Designing a minibinder against an archaeal amino-acid N-acetyltransferase

The site on this archaeal amino-acid N-acetyltransferase posed a mixed chemical problem. Aromatic side chains lay near exposed backbone groups and charges of both signs, so a binder had to cover greasy surface without burying polar groups unpaired. All structures and effects on binding described here came from a prediction model, and none was tested in the laboratory.

Target sequence: MDIDIRKATQSDLKDIRTILSFYYLDTENVEINLPEFIVAQTNNKIIGCACLDLGDVVELRSIAILPSYRNRGAGSKLVYAILKRAQDLTDTVYLRTTSPVFFEKKGFVWLQNREKKIIWKDCVQCDKYDICRQTVMQKSF

Starting binder, 76 residues: SEDDLWFIDDGGIRKAFKGMTKKQTKENIKKHVEYLIKNYPGVKTKELGKLFLKELMKYFPEDEDDIFDELIAELN

In silico complex, binder last:
Amino acid sequence: MDIDIRKATQSDLKDIRTILSFYYLDTENVEINLPEFIVAQTNNKIIGCACLDLGDVVELRSIAILPSYRNRGAGSKLVYAILKRAQDLTDTVYLRTTSPVFFEKKGFVWLQNREKKIIWKDCVQCDKYDICRQTVMQKSF
Amino acid sequence: SEDDLWFIDDGGIRKAFKGMTKKQTKENIKKHVEYLIKNYPGVKTKELGKLFLKELMKYFPEDEDDIFDELIAELN
């Protein structure tokens, strides 16, 4: 399977929203953040996306791959490409994930759970903080 | 051994179910999975629907696992 990674364009907006909505992910800010999106494409079909959040920290966010296209290297290609961009912007990139082993293989290291409230305002305000299964991780360049 | 990454939550899941009861949550997810199996590329079979539910349940409290177990059983 030949998977191409490229910057998103305005014509990708609907497809990105569709992929994100599959997983109940945030579709409201895609247009505003579109310059920070990349897409995975095969046979002219968008099969995955990834984004950087350029807030108080640079965070890898909004990664999603269509279920039928898993186990084909799309996730690794997306992460590799988005990390190449991140290293041009920051010394350290962050993420929150329920797939920490995948990201450990990409050079991320675990942070303590208390870092969630230090780094992210939405974790400070989260009523599900104590039961959240996401792992905080970072990668330094 | 293969790339098994599905997605990373961006806060959307918490927003989508804010203020919902357990019953409302179950019905929302049920309709969503049924719609995706029938209408969206990449979710063509009941097996993909089950795998999606197993991944999605990781974003919910453990005391809600029964919702997901029931939905998975309904796809069998």

In the starting model, the binder's N-terminal loop lay along the target, with Trp6 and Ile8 making backbone hydrogen bonds to target Ile65 and Ile63. The binder's helices covered target Phe22, Tyr23 and Tyr24. At each step, a script edited the best design so far, and the result was compared with that design.

The first step combined Trp6Phe, Ile8Pro and Asp10Tyr and was computed to be unfavorable. No reliable pose emerged. Proline lacks an amide hydrogen and may have disrupted backbone pairing with target Ile63, but the other edits removed an indole beside target Tyr23 and a carboxylate near target Ser62, so the cause was unresolved.

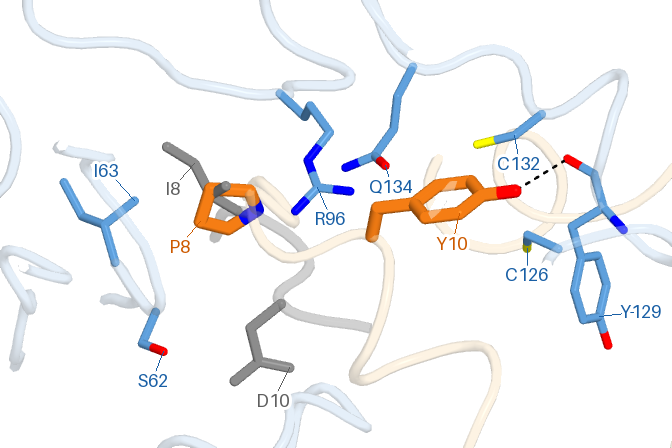
Ile8Pro and Asp10Tyr near target Ser62, Ile63, Arg96 and Gln134, with old side chains gray, new ones orange and target residues blue. The close-ups each come from a single predicted structure, whose polar contacts are dashed; some don't hold up in repeat predictions, and the text doesn't count them.

Arg14Ser, in the first helix, was favored by the calculation and was carried forward. The arginine had formed a salt bridge with target Asp122, whereas serine made no persistent contact. Binder Lys15 also lost its bridge to target Asp26, while the backbones of binder Met57 and Pro61 gained hydrogen bonds to target Arg133. Exposed salt bridges often contribute little, and the shorter side chain may have let the binder settle differently.

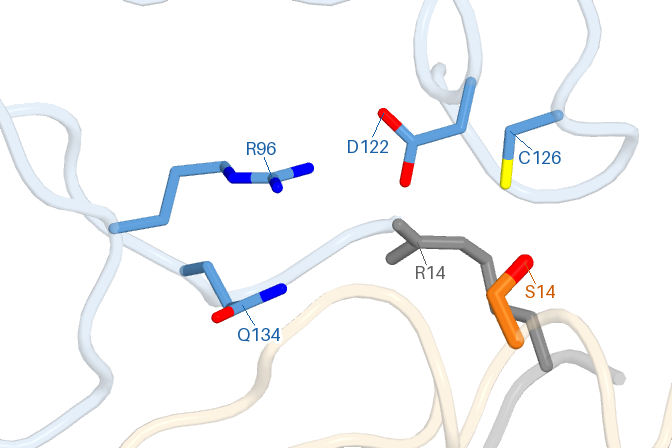
Arg14Ser with target Arg96, Asp122, Cys126 and Gln134.

Leu36Met, in the second helix, was computed to be neutral and was not kept. Methionine rested against target Phe22 as leucine had, suggesting that either nonpolar chain could cover the ring.

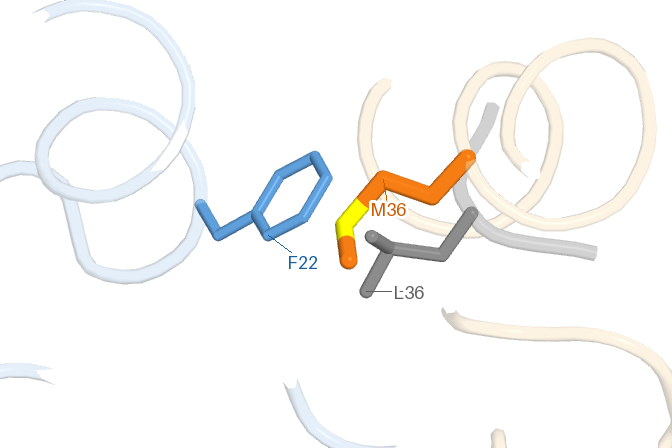
Leu36Met beside target Phe22.

Ile8Val left the score essentially unchanged, and isoleucine stayed. Valine preserved the backbone pairing with target Ile63 and the contact with Phe103, but no longer reached target Leu60 or Arg61. Those extra contacts apparently mattered little.

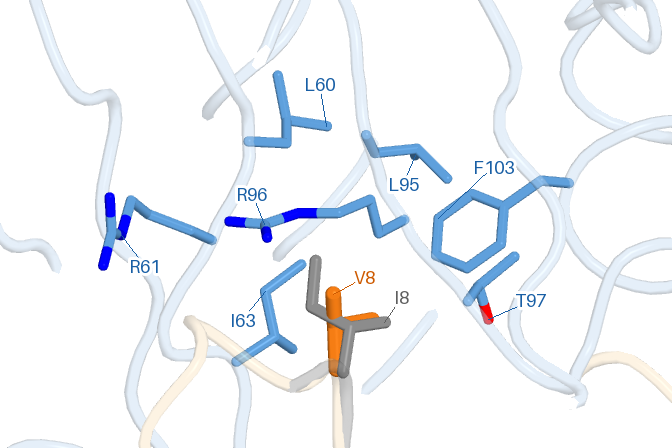
Ile8Val among target Leu60, Arg61, Ile63 and Phe103.

Phe7Pro, Leu56Ile and Glu64Lys together were strongly disfavored by the calculation, and the model could not place the binder with confidence. Binder Phe7 had touched target Tyr23, Leu25 and Ala64, Leu56 had met target Tyr24, and Glu64 had paired with target Lys128. A proline between the loop's backbone-bonded residues was a plausible culprit, although the charge reversal or the beta-branched residue in a helix could also have contributed.

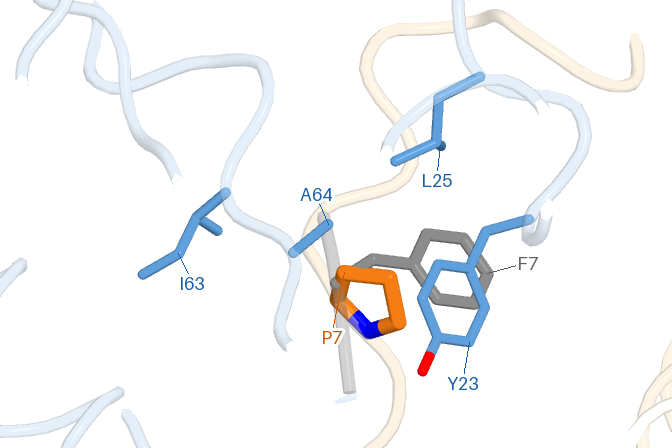
Phe7Pro with target Tyr23, Leu25, Ile63 and Ala64.

The pair Ile8Gln and His32Pro was far inferior by the score. Glutamine kept the pairing with target Ile63 and added a hydrogen bond to the backbone of target Leu60. Proline still touched target Phe22 and Tyr24 but lost histidine's bond to the Phe22 backbone, and binder Asn28 lost its bond to Tyr24. Proline may have distorted the second helix, though a cost from burying glutamine could not be excluded.

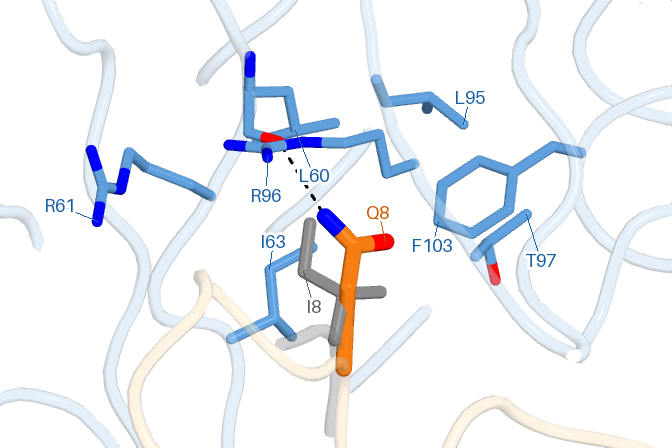
Ile8Gln among target Leu60, Ile63, Arg96, Thr97 and Phe103.

Ile29Leu with Lys44Trp was computed to be strongly favorable, giving a new best design so far. Leucine, in the second helix, lay against target Tyr24, which isoleucine had only grazed. In the following loop, tryptophan covered target Phe22, Tyr23 and Pro67, where lysine had made no lasting contact. Binder Trp6 also gained hydrogen bonds to target Tyr23 and the Ile65 backbone. A broad indole suits such a cluster of rings, but this step alone could not divide the credit.

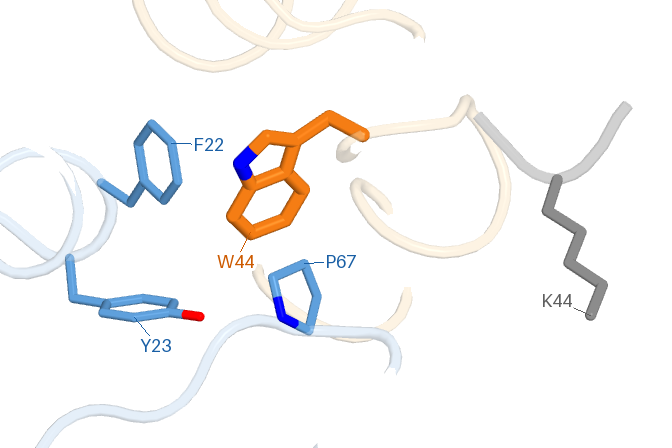
Lys44Trp with target Phe22, Tyr23 and Pro67, the old binder laid onto the new pose.

Gly12Leu, Lys58Glu and Glu64Ala were heavily disfavored as a set. The pose shifted, and leucine only brushed target Tyr23 and Tyr24. Binder Glu58 formed a salt bridge with target Arg133 in place of lysine's contact with Thr98, while alanine gave up the bridge to target Lys128. Binder Trp6 lost its recently gained hydrogen bonds, and binder Lys15 approached the like charges of target Arg61 and Arg96. The new bridge evidently could not offset this rearrangement.

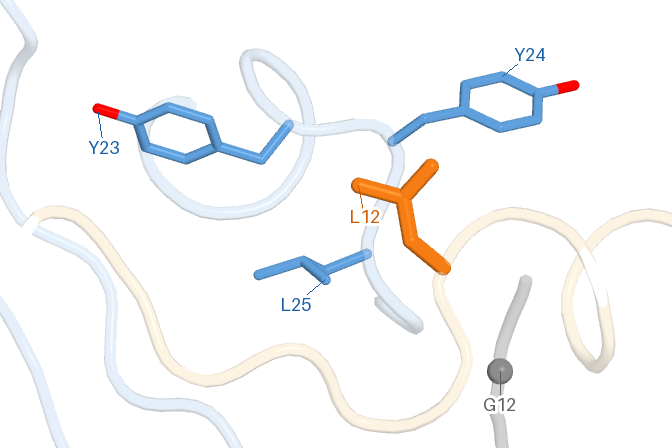
Gly12Leu near target Tyr23, Tyr24 and Leu25, the old binder laid onto the new pose.

Leu51Met, in the third helix, made no appreciable difference to the calculation and was set aside. Both side chains merely skimmed target Arg70, so there was little interface to alter.

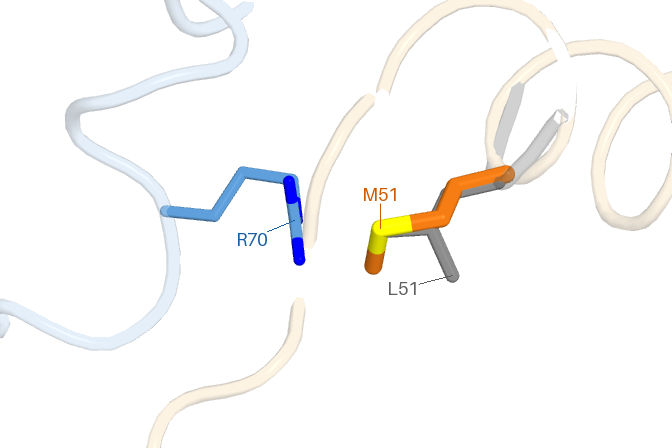
Leu51Met near target Arg70.

Ile8Tyr, Asp10Phe and Tyr59Asn together were level by the score and were not adopted. Binder Tyr8 retained the pairing with target Ile63 and hydrogen-bonded to the backbones of target Leu60 and Arg96. Phe10 abandoned aspartate's polar contacts around target Asp26, Arg61 and Ser62 to lie against target Arg96, Tyr129, Cys132 and Gln134. Asn59 lost tyrosine's bond to target Thr98. Gains may have balanced losses, but the site could evidently accommodate larger rings.

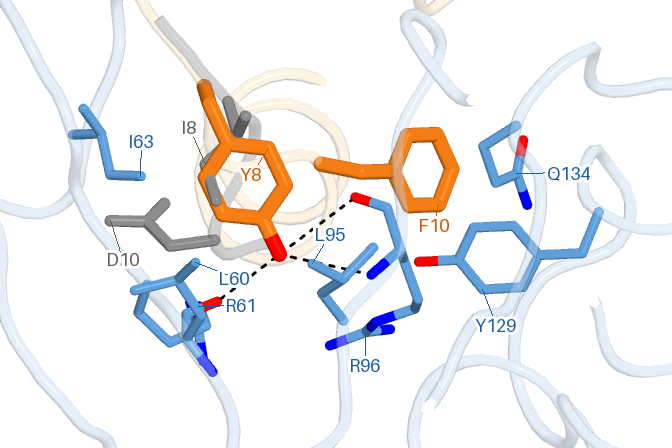
Ile8Tyr and Asp10Phe with target Leu60, Arg61, Ile63, Arg96, Tyr129 and Gln134.

Pro61Trp, in the loop after the third helix, was neither favored nor disfavored, so proline remained. Tryptophan extended the contact from target Lys128 and Ile131 to Cys126 and Cys132, and bonded to the Lys128 backbone. The contacts did not explain why this larger footprint brought no predicted benefit.

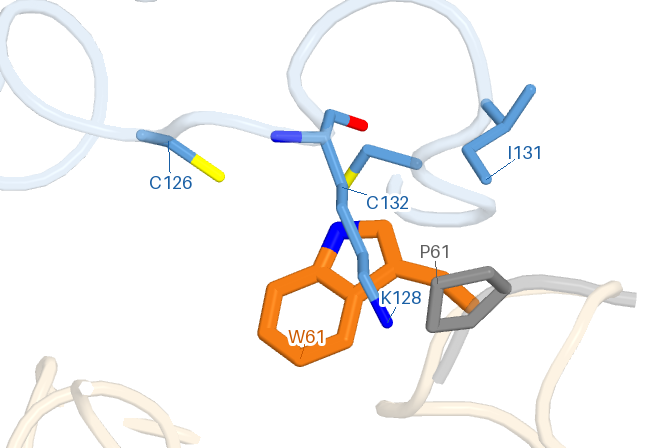
Pro61Trp with target Cys126, Lys128, Ile131 and Cys132.

Trp44Lys with Met57Lys was computed to be highly unfavorable. Binder residue 57 kept its backbone bond to target Arg133, but residue 44 lost its hold on target Phe22, Tyr23 and Pro67, and binder Trp6 again lost hydrogen bonds to Tyr23 and Ile65. Because Leu29 was still present, this reversal pointed to Trp44 as important to the earlier gain, although Met57Lys may have added its own cost.

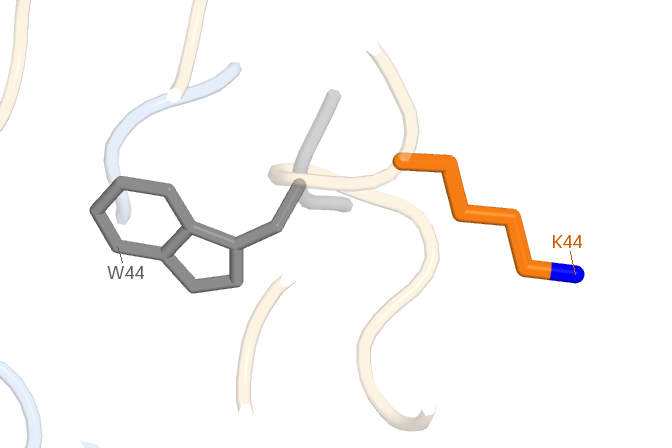
Trp44Lys, the old binder laid onto the new pose, with no target residue close enough to be drawn.

Asp4Gly, near the N-terminus, scored about the same and was not retained. Aspartate had hydrogen-bonded to the target backbone from Gly73 through Ser76, as a carboxylate can at the start of a helix. Glycine made only glancing contact with target Arg70 and Asn71. That tidy network therefore seemed dispensable in the model.

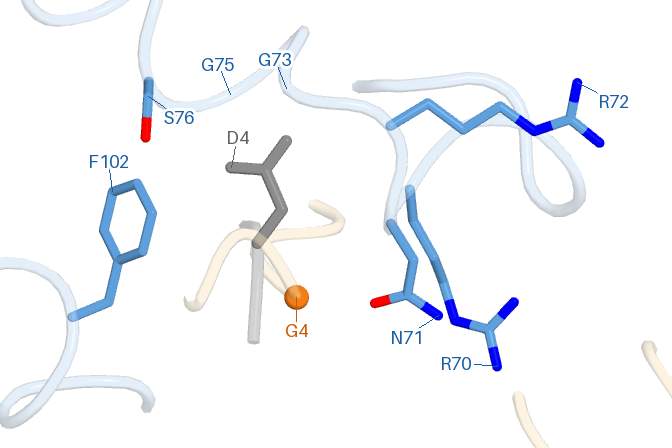
Asp4Gly with target Arg70, Asn71, Gly73, Gly75 and Ser76.

Leu48Glu and Tyr59Asn, both in the third helix, were jointly computed to be neutral and were dropped. Glutamate still met target Pro67, presumably through its methylene groups. Asparagine gave up the hydrogen bond to target Thr98 and most contact with Gln134. Both steps containing Tyr59Asn had now been neutral, suggesting that this ring was not essential.

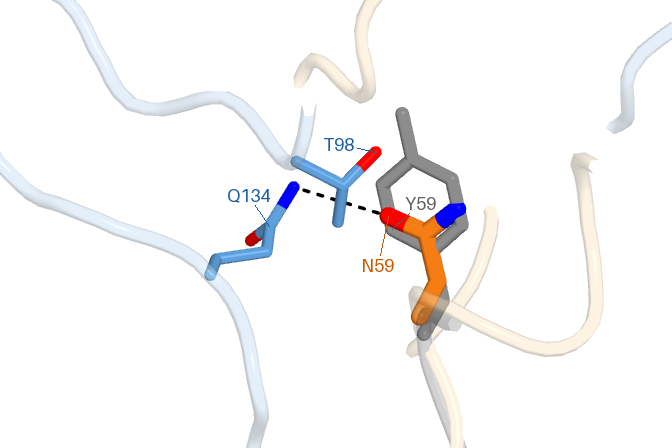
Tyr59Asn near target Thr98 and Gln134.

The combination of Asp9Asn, Ile13Val and Gly19Asn was superior by the score and became the best design so far. Binder Asn9 hydrogen-bonded to target Thr98 and engaged target Gln134 through its backbone. Val13 exchanged isoleucine's contact with target Leu25 for a backbone bond to Tyr24, while Asn19 preserved glycine's backbone bond to target Asp127. Binder Ile8 also gained contact with target Ser62 and Thr97. The loop may have seated better, though no edit was tested alone.

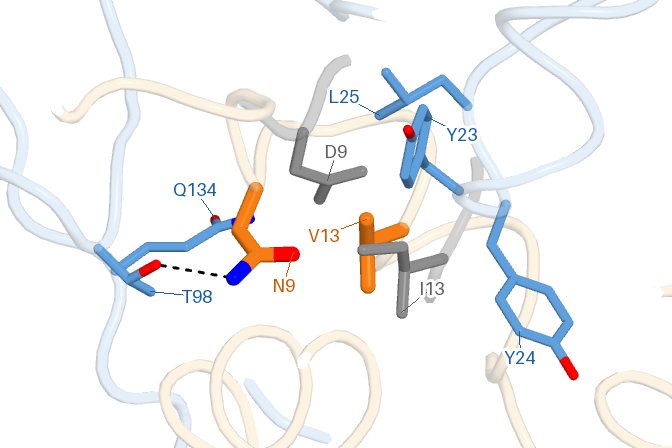
Asp9Asn and Ile13Val with target Tyr23, Tyr24, Leu25, Thr98 and Gln134.

Phe17Tyr, in the first helix, was strongly disfavored by the calculation. The ring still lay against target Tyr24 and even gained a hydrogen bond to it. However, binder Asn9 lost its bond to target Thr98, and binder Ile8 withdrew from target Ser62 and Thr97. Accommodating the hydroxyl may have displaced the loop, at a cost exceeding the value of the new bond.

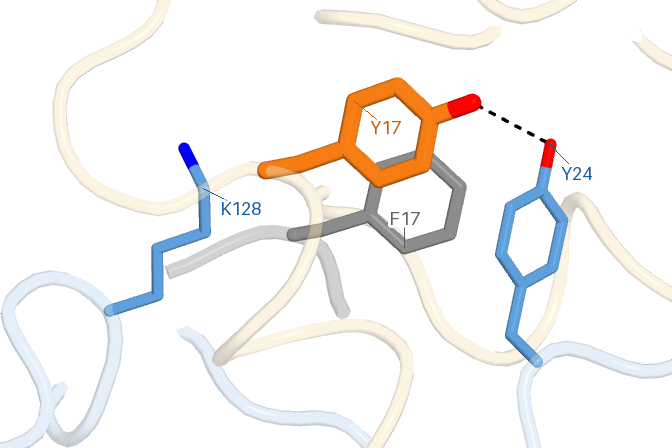
Phe17Tyr with target Tyr24 and Lys128.

Leu5Asp, Asp10Glu and Glu62Ala together were computed to be very unfavorable. Binder Asp5 bonded to target Ser99 and still touched Phe102, but lost leucine's contacts with target Ile63 and Phe103. Glu10 lay close to the like charge of target Asp26, while binder residue 62 stayed marginal to target Arg133. Binder Trp6 lost hydrogen bonds too. Placing a carboxylate against nonpolar surface was a likely cost, though it was not isolated.

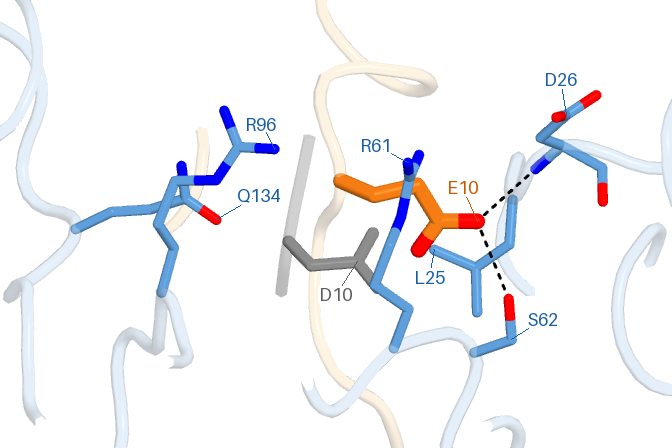
Asp10Glu with target Leu25, Asp26, Arg61 and Ser62.

Leu36Ser was inferior by the score. Serine scarcely reached target Phe22, and binder Asn9 lost its bond to target Thr98. Since methionine had been tolerated here, the position appeared to need a nonpolar chain long enough to cover the ring.

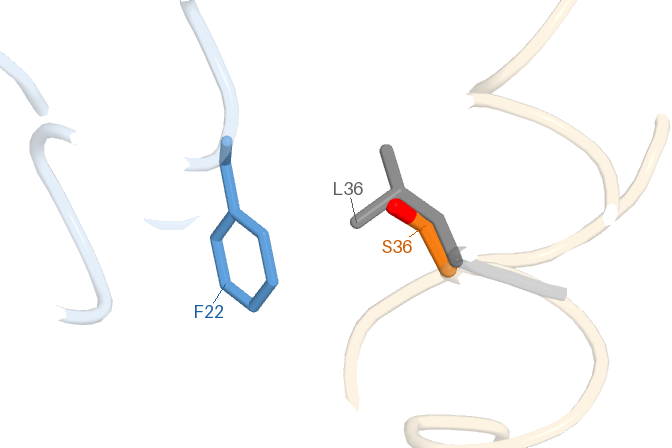
Leu36Ser beside target Phe22.

The best design overall carried Asp9Asn, Ile13Val, Arg14Ser, Gly19Asn, Ile29Leu and Lys44Trp. It was computed to be far superior to the start, with a confidently predicted interface.

Final binder: SEDDLWFINDGGVSKAFKNMTKKQTKENLKKHVEYLIKNYPGVWTKELGKLFLKELMKYFPEDEDDIFDELIAELN

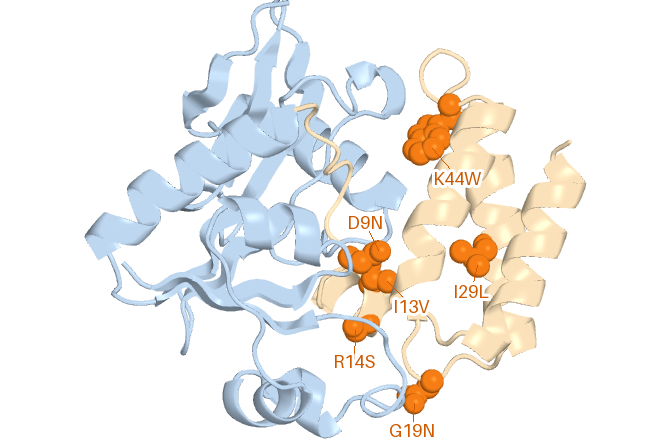
The whole final complex, with the target pale blue, the binder pale orange and side chains that differ from the start as orange spheres.

The predictions favored a binder that covered target Phe22, Tyr23, Tyr24 and Pro67 with nonpolar side chains. That meant tryptophan at binder position 44, leucine or methionine at 36, and phenylalanine rather than tyrosine at 17, supported by Leu29 and His32. They also favored an N-terminal loop paired with the backbone of target Ile63 and Ile65, with binder Leu5, Trp6 and Phe7 supplying hydrophobic contact. Binder position 8 accepted isoleucine or valine, and tyrosine in combination. Serine was preferred to arginine at 14, and Asn9, Val13 and Asn19 were favored as a group.

The calculations argued against serine at binder position 36 and, less directly, against proline in the paired loop or second helix, a charge at 5 or 44, and bulk at 12, all tested only alongside other edits. Binder positions 4, 48, 51, 59 and 61 tolerated the changes tried. Added hydrogen bonds or salt bridges did not reliably improve predicted binding, particularly when the loop or the aromatic cover was disturbed.